Changing a minibinder against a bacterial surface antigen domain

The target is a surface antigen domain-containing protein from Hyphomicrobiales, possibly just one domain of it. Its site is a surface of β-strands and adjoining loop residues, met by a strand and the helix of a 66-residue minibinder. All structures and binding outcomes here come from computer prediction, not measurement.

Target: MTGRLTGGLVGDRSKSRAASETVSAAAAALYAAWQVDDLGRQLDDGDRRLAAEADFVALETGGAGIARDWHNPATGRHGQVTPGPAYAVNQYTCRDFVDAVVVDSRRETRRSTACRQPDGSWRPIS

Starting binder: MRVRINDRDYRIYLEQTPDGTYGRLTDDDGDIVILHVFRPRARRLSPEELEEARKKFLRFVRFVLQ

Folding the sequences together gives this model.
Amino acid sequence: MTGRLTGGLVGDRSKSRAASETVSAAAAALYAAWQVDDLGRQLDDGDRRLAAEADFVALETGGAGIARDWHNPATGRHGQVTPGPAYAVNQYTCRDFVDAVVVDSRRETRRSTACRQPDGSWRPIS
Amino acid sequence: MRVRINDRDYRIYLEQTPDGTYGRLTDDDGDIVILHVFRPRARRLSPEELEEARKKFLRFVRFVLQ
Repeated sequence: MTGRLTGGLVGDRSKSRAASETVSAAAAALYAAWQVDDLGRQLDDGDRRLAAEADFVALETGGAGIARDWHNPATGRHGQVTPGPAYAVNQYTCRDFVDAVVVDSRRETRRSTACRQPDGSWRPIS
Repeated sequence: MRVRINDRDYRIYLEQTPDGTYGRLTDDDGDIVILHVFRPRARRLSPEELEEARKKFLRFVRFVLQ
């Protein structure tokens, strides 16, 4: 069910329309990064939305080294994100983070960095 | 190293200290525009690690100056 662009904010569930149809505005850049990432291209769009929302929650509220899981019941896929310590670059708060996803019985990881925007969203530094 | 971003020239410096590797961006007037401390380890970075730090610092530079 991906023909409509709906989805949710972080936490246990989306705060916008029906969960998993779109991503929150706060996670939109994280979701866009999943869409072009080699690992993300192996995932369904629902997986990428859940992963992006988990990334946002981990970056915004997660403790360094504390993993946050996501699970897509429609596909059975799951992953986790582990944020690192926050640090400043000029006016931005930034964090490194590691995503792990199990794809085709292999655990794949990627290491990323994102910084908090003035509007409260997090954007990868690329 | 010199970089040109948004029609302005800058210089990038990467310096190792006992507390970490520092990235510094200065403009043509010599003013510091970005300063970032990579907090990895007390020991010096290998050449490969230095290259990764330089690439990451450039990503920060482009992010901040976008």

On the binder's fourth strand, V33 and I34 meet target N90, and H36 lies against target Y87 and V89. From the helix, K56 forms a salt bridge with target D96 and a hydrogen bond with target T113, while R59, F60, F63 and V64 cover a largely hydrophobic patch around target V89, Y92 and I125. Each step alters binder residues in the working design, the best so far, and is judged against it.

Q: What happens with I34→T on the strand and F63→L on the helix?

A: Predicted affinity falls sharply. I34 rests on target N90, and F63 spans target Y92, C115, R123 and I125. Leucine may be too small to replace that ring, but the variant has no reliable pose, so its contacts are unknown.

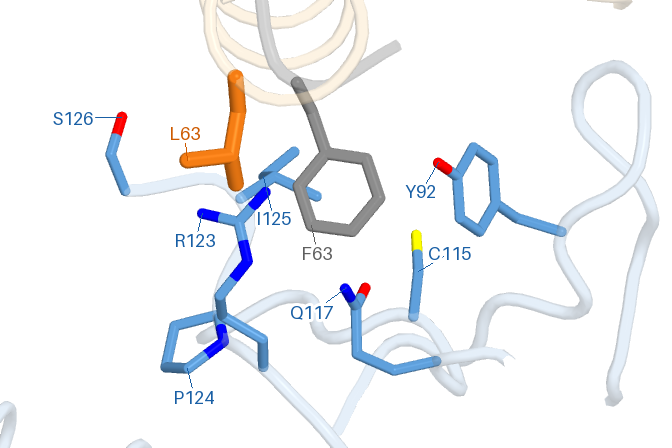
F63→L, laid onto the earlier pose near target Y92, C115, R123 and I125, with old side chains gray, new ones orange and target residues blue. In every panel, a dashed line is a polar contact in that particular model; the text counts only contacts that most of the models share.

Q: How do K56→R and F60→M, both on the helix, fare?

A: The pair is expected to reduce affinity greatly. Arginine keeps the charge that suits target D96 but is bulkier, and flexible methionine replaces a ring touching target Y87, V89, C94, T113 and I125. No dependable complex emerges to show which matters.

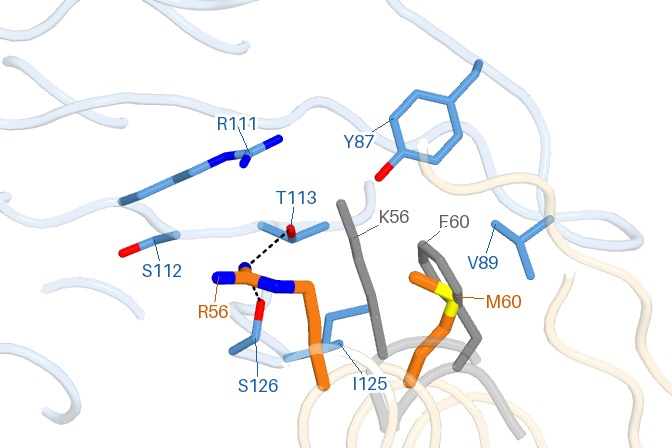
F60→M and K56→R near target Y87, V89, T113 and I125.

Q: What about H36→F, F60→L and V64→I?

A: The predicted effect is negative. H36 touches target Y87 and V89, F60 shares both partners, and V64 touches target N90 and Y92. All the replacements are hydrophobic, yet the pose becomes uncertain, so shape may matter as well.

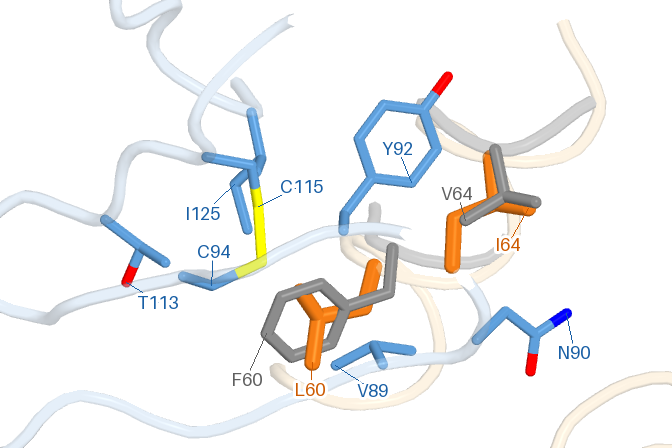
F60→L and V64→I near target V89, N90, Y92 and I125.

Q: Suppose K56→I comes with F63→L?

A: Predicted affinity drops steeply, with no trustworthy pose. Isoleucine cannot make lysine's polar links to target D96 and T113, and leucine again removes the ring beside target Y92 and R123. Either loss could be responsible.

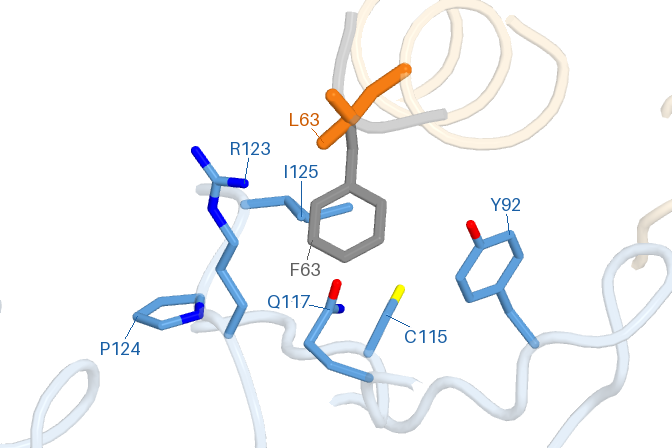
F63→L near target Y92, C115, R123 and I125.

Q: What follows from T26→V, on the third strand, with F60→L?

A: Predicted affinity rises, and this becomes the working design. Position 26 makes no lasting target contact either way. L60 keeps only target I125 from the ring's partners, while binder V64 gains target V89 and binder K56 loses its hydrogen bond to target T113. These contacts do not explain the gain. Valine's preference for strands might help the fold, but neither change is tested alone.

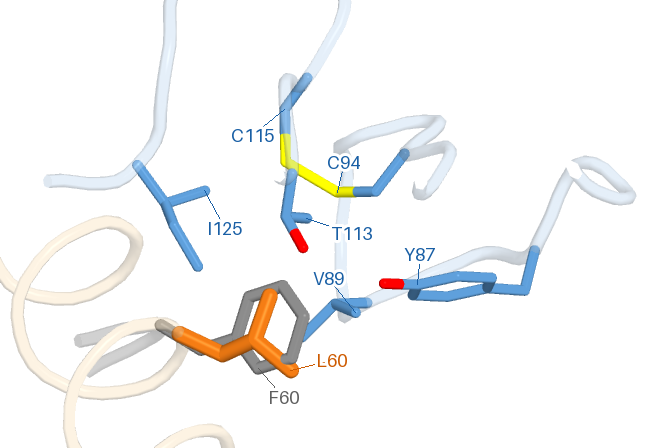
F60→L near target Y87, V89, C94 and I125.

Q: How does the helix respond to K56→P, R59→E and F63→M?

A: The predicted effect is strongly negative, and the binder cannot be placed reliably. In the working design, K56 bonds to target Y87 and D96, and R59 touches target I125 and hydrogen-bonds to target S126. Proline removes the lysine's bonds and tends to disrupt helices, glutamate reverses a charge, and methionine replaces the ring at 63.

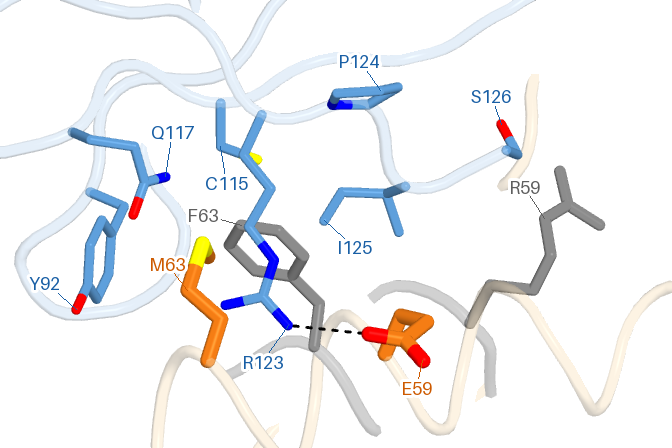
F63→M and R59→E near target Y92, R123, I125 and S126.

Q: And R39→I, in the loop after the fourth strand, with K56→E?

A: These are expected to reduce affinity substantially. R39 has no persistent target contact, whereas K56 pairs with target D96. Repulsion between glutamate and that aspartate is a plausible cause, though there is no credible pose to check.

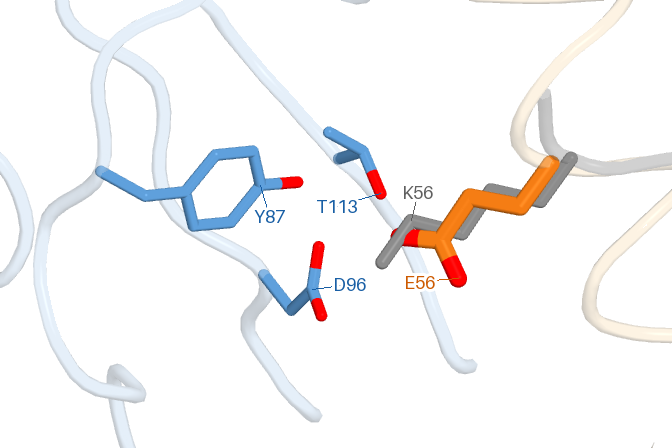
K56→E, laid onto the earlier pose near target Y87, D96 and T113.

Q: What do V33→A, R39→Q and F63→L do together?

A: Predicted affinity falls a long way, and the pose is unresolved. V33 hydrogen-bonds to target N90 through its backbone, which alanine could also do, and R39 has no regular partner. Suspicion falls on F63→L, now shared by several large losses, though never tried alone.

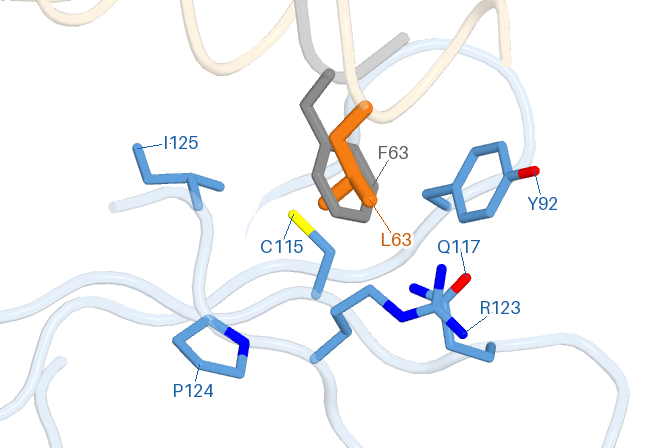
F63→L near target Y92, C115, R123 and I125.

Q: Where do R39→P in the loop and V61→A on the helix lead?

A: The predicted effect is positive, and both are carried forward. Neither position holds a steady target contact before or after, so contacts offer no explanation. Proline may stiffen the loop, and alanine suits helices better than valine, so the benefit could lie within the binder.

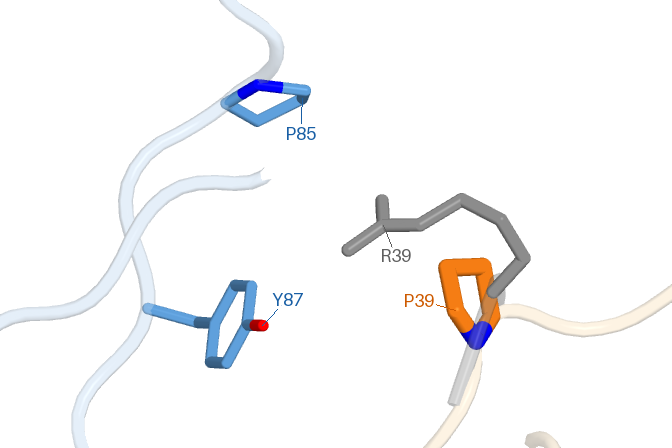
R39→P near target P85 and Y87.

Q: What if K56→Q and R59→A are made?

A: Predicted affinity falls. Glutamine hydrogen-bonds to target D96 and T113 but gives up the salt bridge, and alanine still touches target I125. Binder L60, F63 and Q66 gain contacts with target C94, Q117 and R123 respectively. The lost positive charges may matter; added contacts alone evidently do not make a better design.

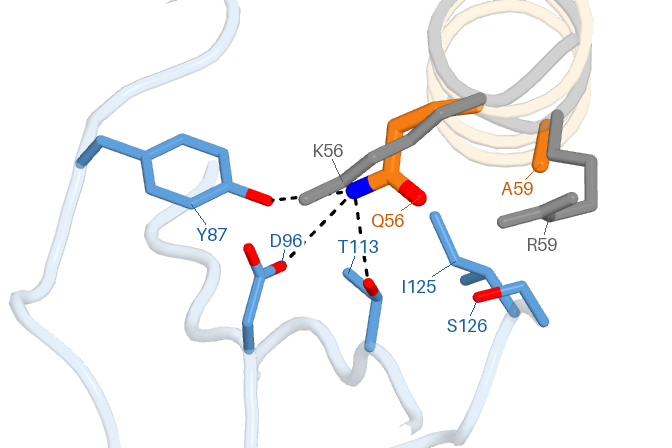
K56→Q and R59→A near target D96, T113 and I125.

Q: What is the result of L60→V with F63→E?

A: The pair is expected to reduce affinity severely, leaving no convincing pose. L60 here touches target Y87, V89 and I125, which shorter valine may struggle to reach. Glutamate could in principle pair with target R123, but it also brings charge beside hydrophobic target C115 and I125.

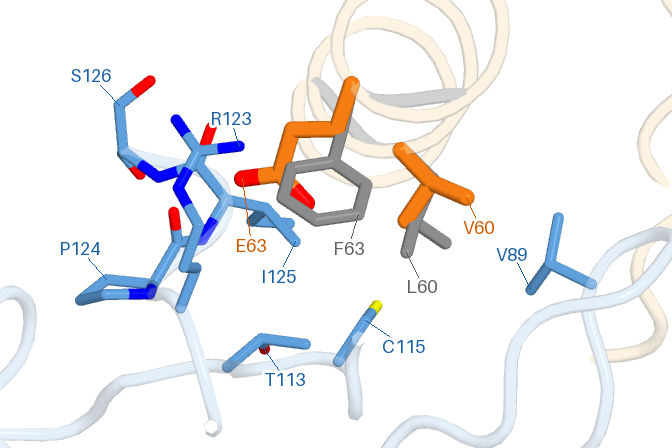
F63→E and L60→V, laid onto the earlier pose near target V89, C115, R123 and I125.

Q: How about H36→L on the strand with K56→H on the helix?

A: Predicted affinity rises sharply, giving a new working design. H36 touches only target Y87 at this stage, while leucine reaches target V89 too. Histidine trades the salt bridge for hydrogen bonds to target Y87, D96 and T113, its compact ring being able both to donate and to accept.

Binder L35 and V37 also gain backbone-to-backbone hydrogen bonds with target N90 and A88, as strands do in a sheet. This seems to outweigh the loss of binder R59, F63 and V64 contacts with target I125, Y92 and V89 respectively. The credit belongs to the pair.

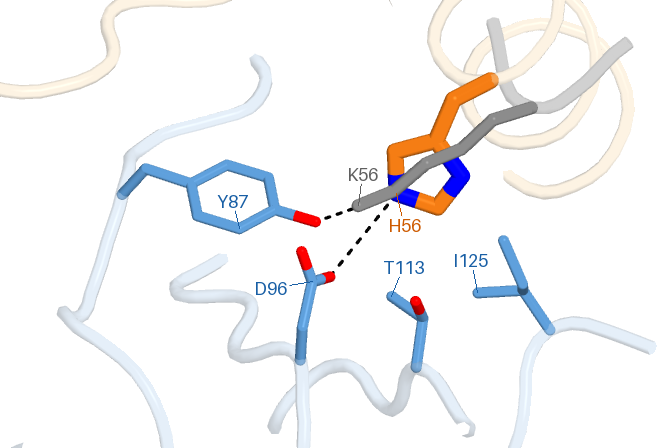
K56→H near target Y87, D96, T113 and I125.

Q: What comes of I34→M and F63→Y?

A: The predicted effect is heavily negative, with no reliable placement. I34 only grazes target V89 and N90, while F63 lies against target C115, R123 and I125. Tyrosine's extra hydroxyl may not fit there, or unbranched methionine may support the strand less well.

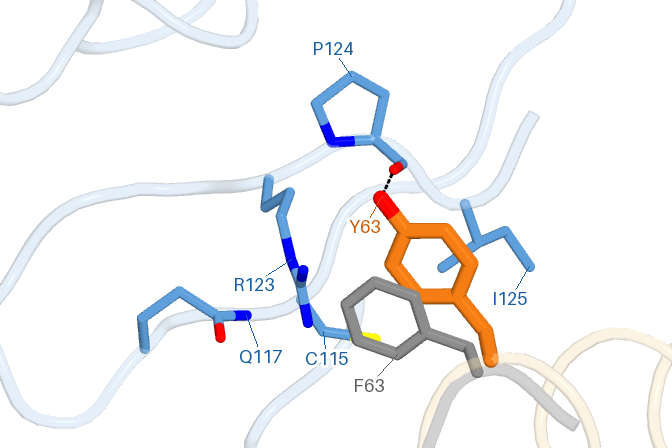
F63→Y near target C115, R123 and I125.

Q: Now take L35→K, L36→F and F63→Y. What happens?

A: Predicted affinity plunges, and the arrangement is again uncertain. Lysine could keep L35's backbone bonds to target N90, but its charge may disturb the binder's own packing. Phenylalanine may crowd target Y87 and V89, where L36 sits, and tyrosine at 63 remains a suspect.

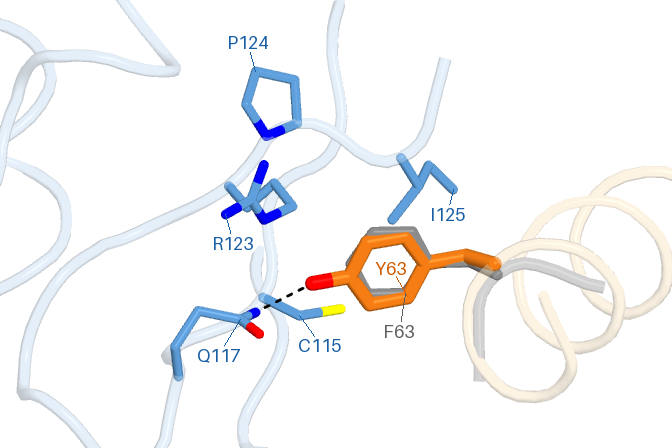
F63→Y near target C115, R123 and I125.

Q: What does I34→V do alongside H56→K?

A: Together they are expected to reduce affinity markedly. Valine brushes target V89 and N90 just as isoleucine does. Lysine restores the salt bridge to target D96 but loses histidine's links to target Y87 and T113. Elsewhere, binder F38 leaves target P85 and binder V64 regains target V89. The contacts suggest that histidine's network is worth more than the salt bridge.

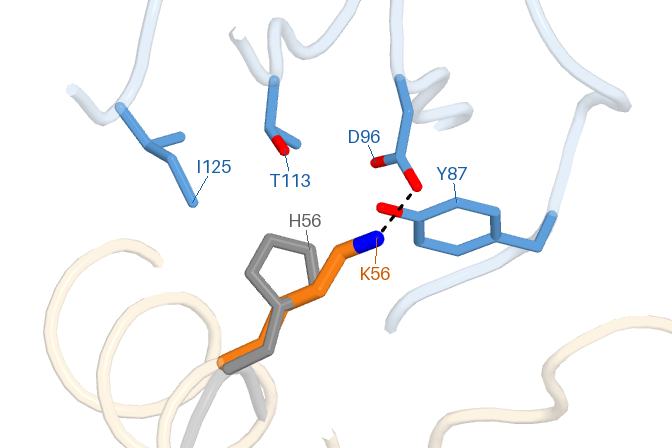
H56→K near target Y87, D96 and T113.

Q: How do I34→L and F38→M, both on the strand, turn out?

A: Predicted affinity falls steeply. Leucine sits more fully against target V89 and N90, but methionine keeps only target Y87, whereas F38 also covers target P85. Binder L36 loses target V89, and binder P39, which by now touches target Y87, loses that contact. A flat ring at 38 may help seat this whole stretch.

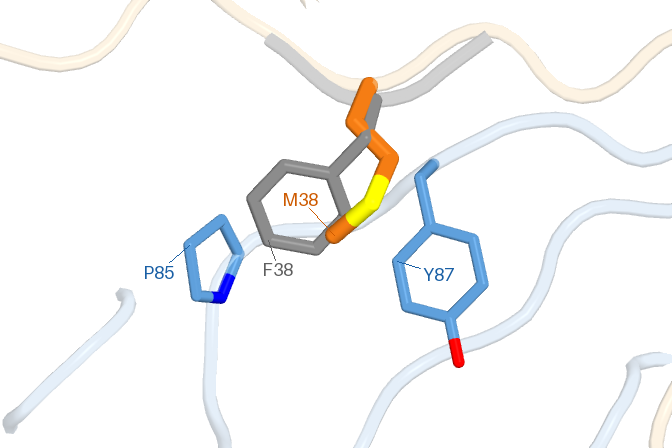
F38→M near target P85 and Y87.

Q: What about I34→V with L60→Y?

A: The predicted effect is strongly negative, and no firm pose results. I34 is marginal to the interface, but L60 nestles among target Y87, V89, C94 and I125. A larger ring with a polar tip probably fits that hydrophobic space poorly.

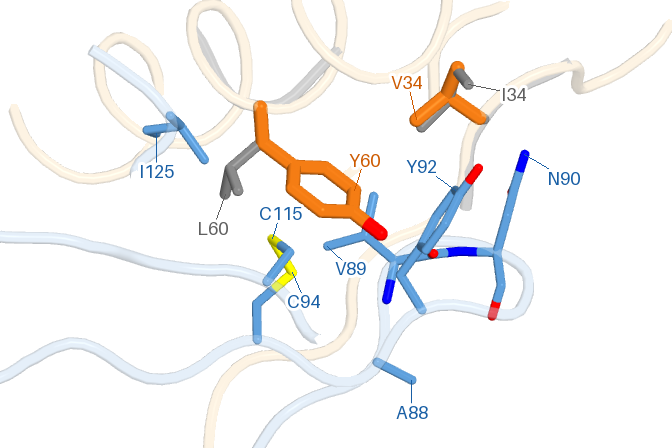
L60→Y and I34→V, laid onto the earlier pose near target V89, N90, C94 and I125.

Q: What happens with D29→S in a loop, I34→V and R59→I?

A: This set is expected to enhance affinity, and it becomes the working design. Position 29 has no consistent target contact, 34 still skims target V89 and N90, and 59 still skims target I125. Binder F63 regains target Y92, while binder L60 loses target C94. The cause is unclear, but V34 is tolerated here, which points to H56→K and L60→Y as the likelier reasons for those earlier losses.

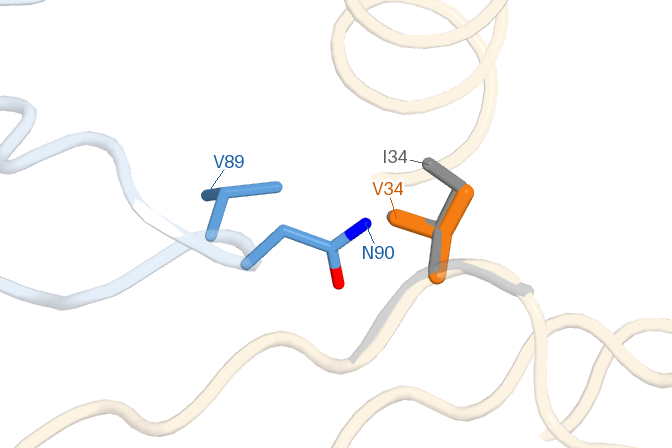
I34→V near target V89 and N90.

Q: How do L35→F and F38→L fare?

A: Predicted affinity falls, so the working design stays. F35 keeps the backbone bonds to target N90, but L38, like methionine before it, holds target Y87 and loses target P85. Binder L36 again loses target V89, binder P39 shifts from target Y87 to P85, and binder V64 gains target V89. The repeated pattern suggests that the ring at 38 matters.

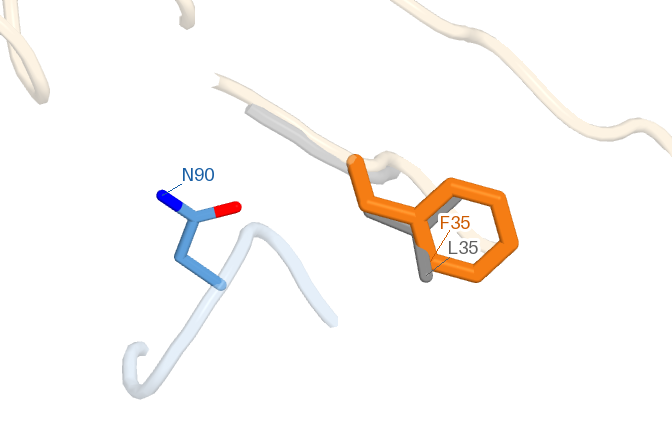
L35→F near target N90.

The best design overall therefore carries T26→V, D29→S, I34→V, H36→L, R39→P, K56→H, R59→I, F60→L and V61→A. Its interface is modelled with confidence, and its predicted affinity is far above that of the start.

Final binder: MRVRINDRDYRIYLEQTPDGTYGRLVDDSGDIVVLLVFPPRARRLSPEELEEARKHFLILARFVLQ

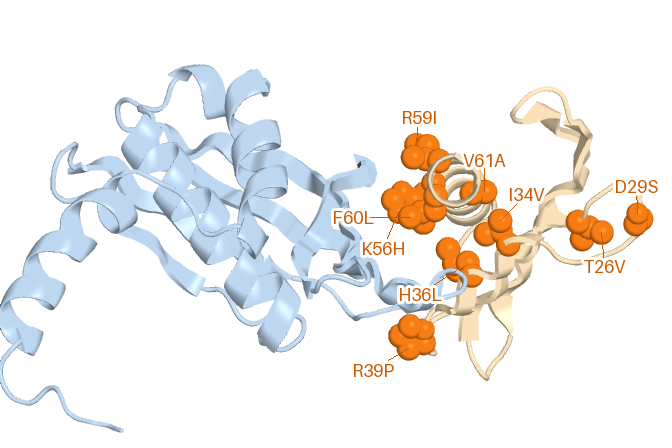
The final complex, with the target pale blue, the binder pale orange and side chains that differ from the start as orange spheres.

What does this target want? The predictions favor a strand whose backbone bonds to target N90 and A88 through binder positions 33, 35 and 37. Along it, they favor leucine at 36 against target Y87 and V89, and phenylalanine at 38 across target P85 and Y87, followed by proline at 39. On the helix, they favor histidine at 56, linking target Y87, D96 and T113, with leucine at 60 against target Y87, V89 and I125. Phenylalanine at 63 covers target Y92, C115, R123 and I125, and valine at 64 adds to the contact with that tyrosine.

The predictions argue against acidic, purely hydrophobic or proline residues at 56, valine or tyrosine at 60, phenylalanine at 36, and giving up the ring at 38. Every variant replacing F63 fares far worse, even with tyrosine. Since the changes always come in groups, these preferences for single positions remain inferences.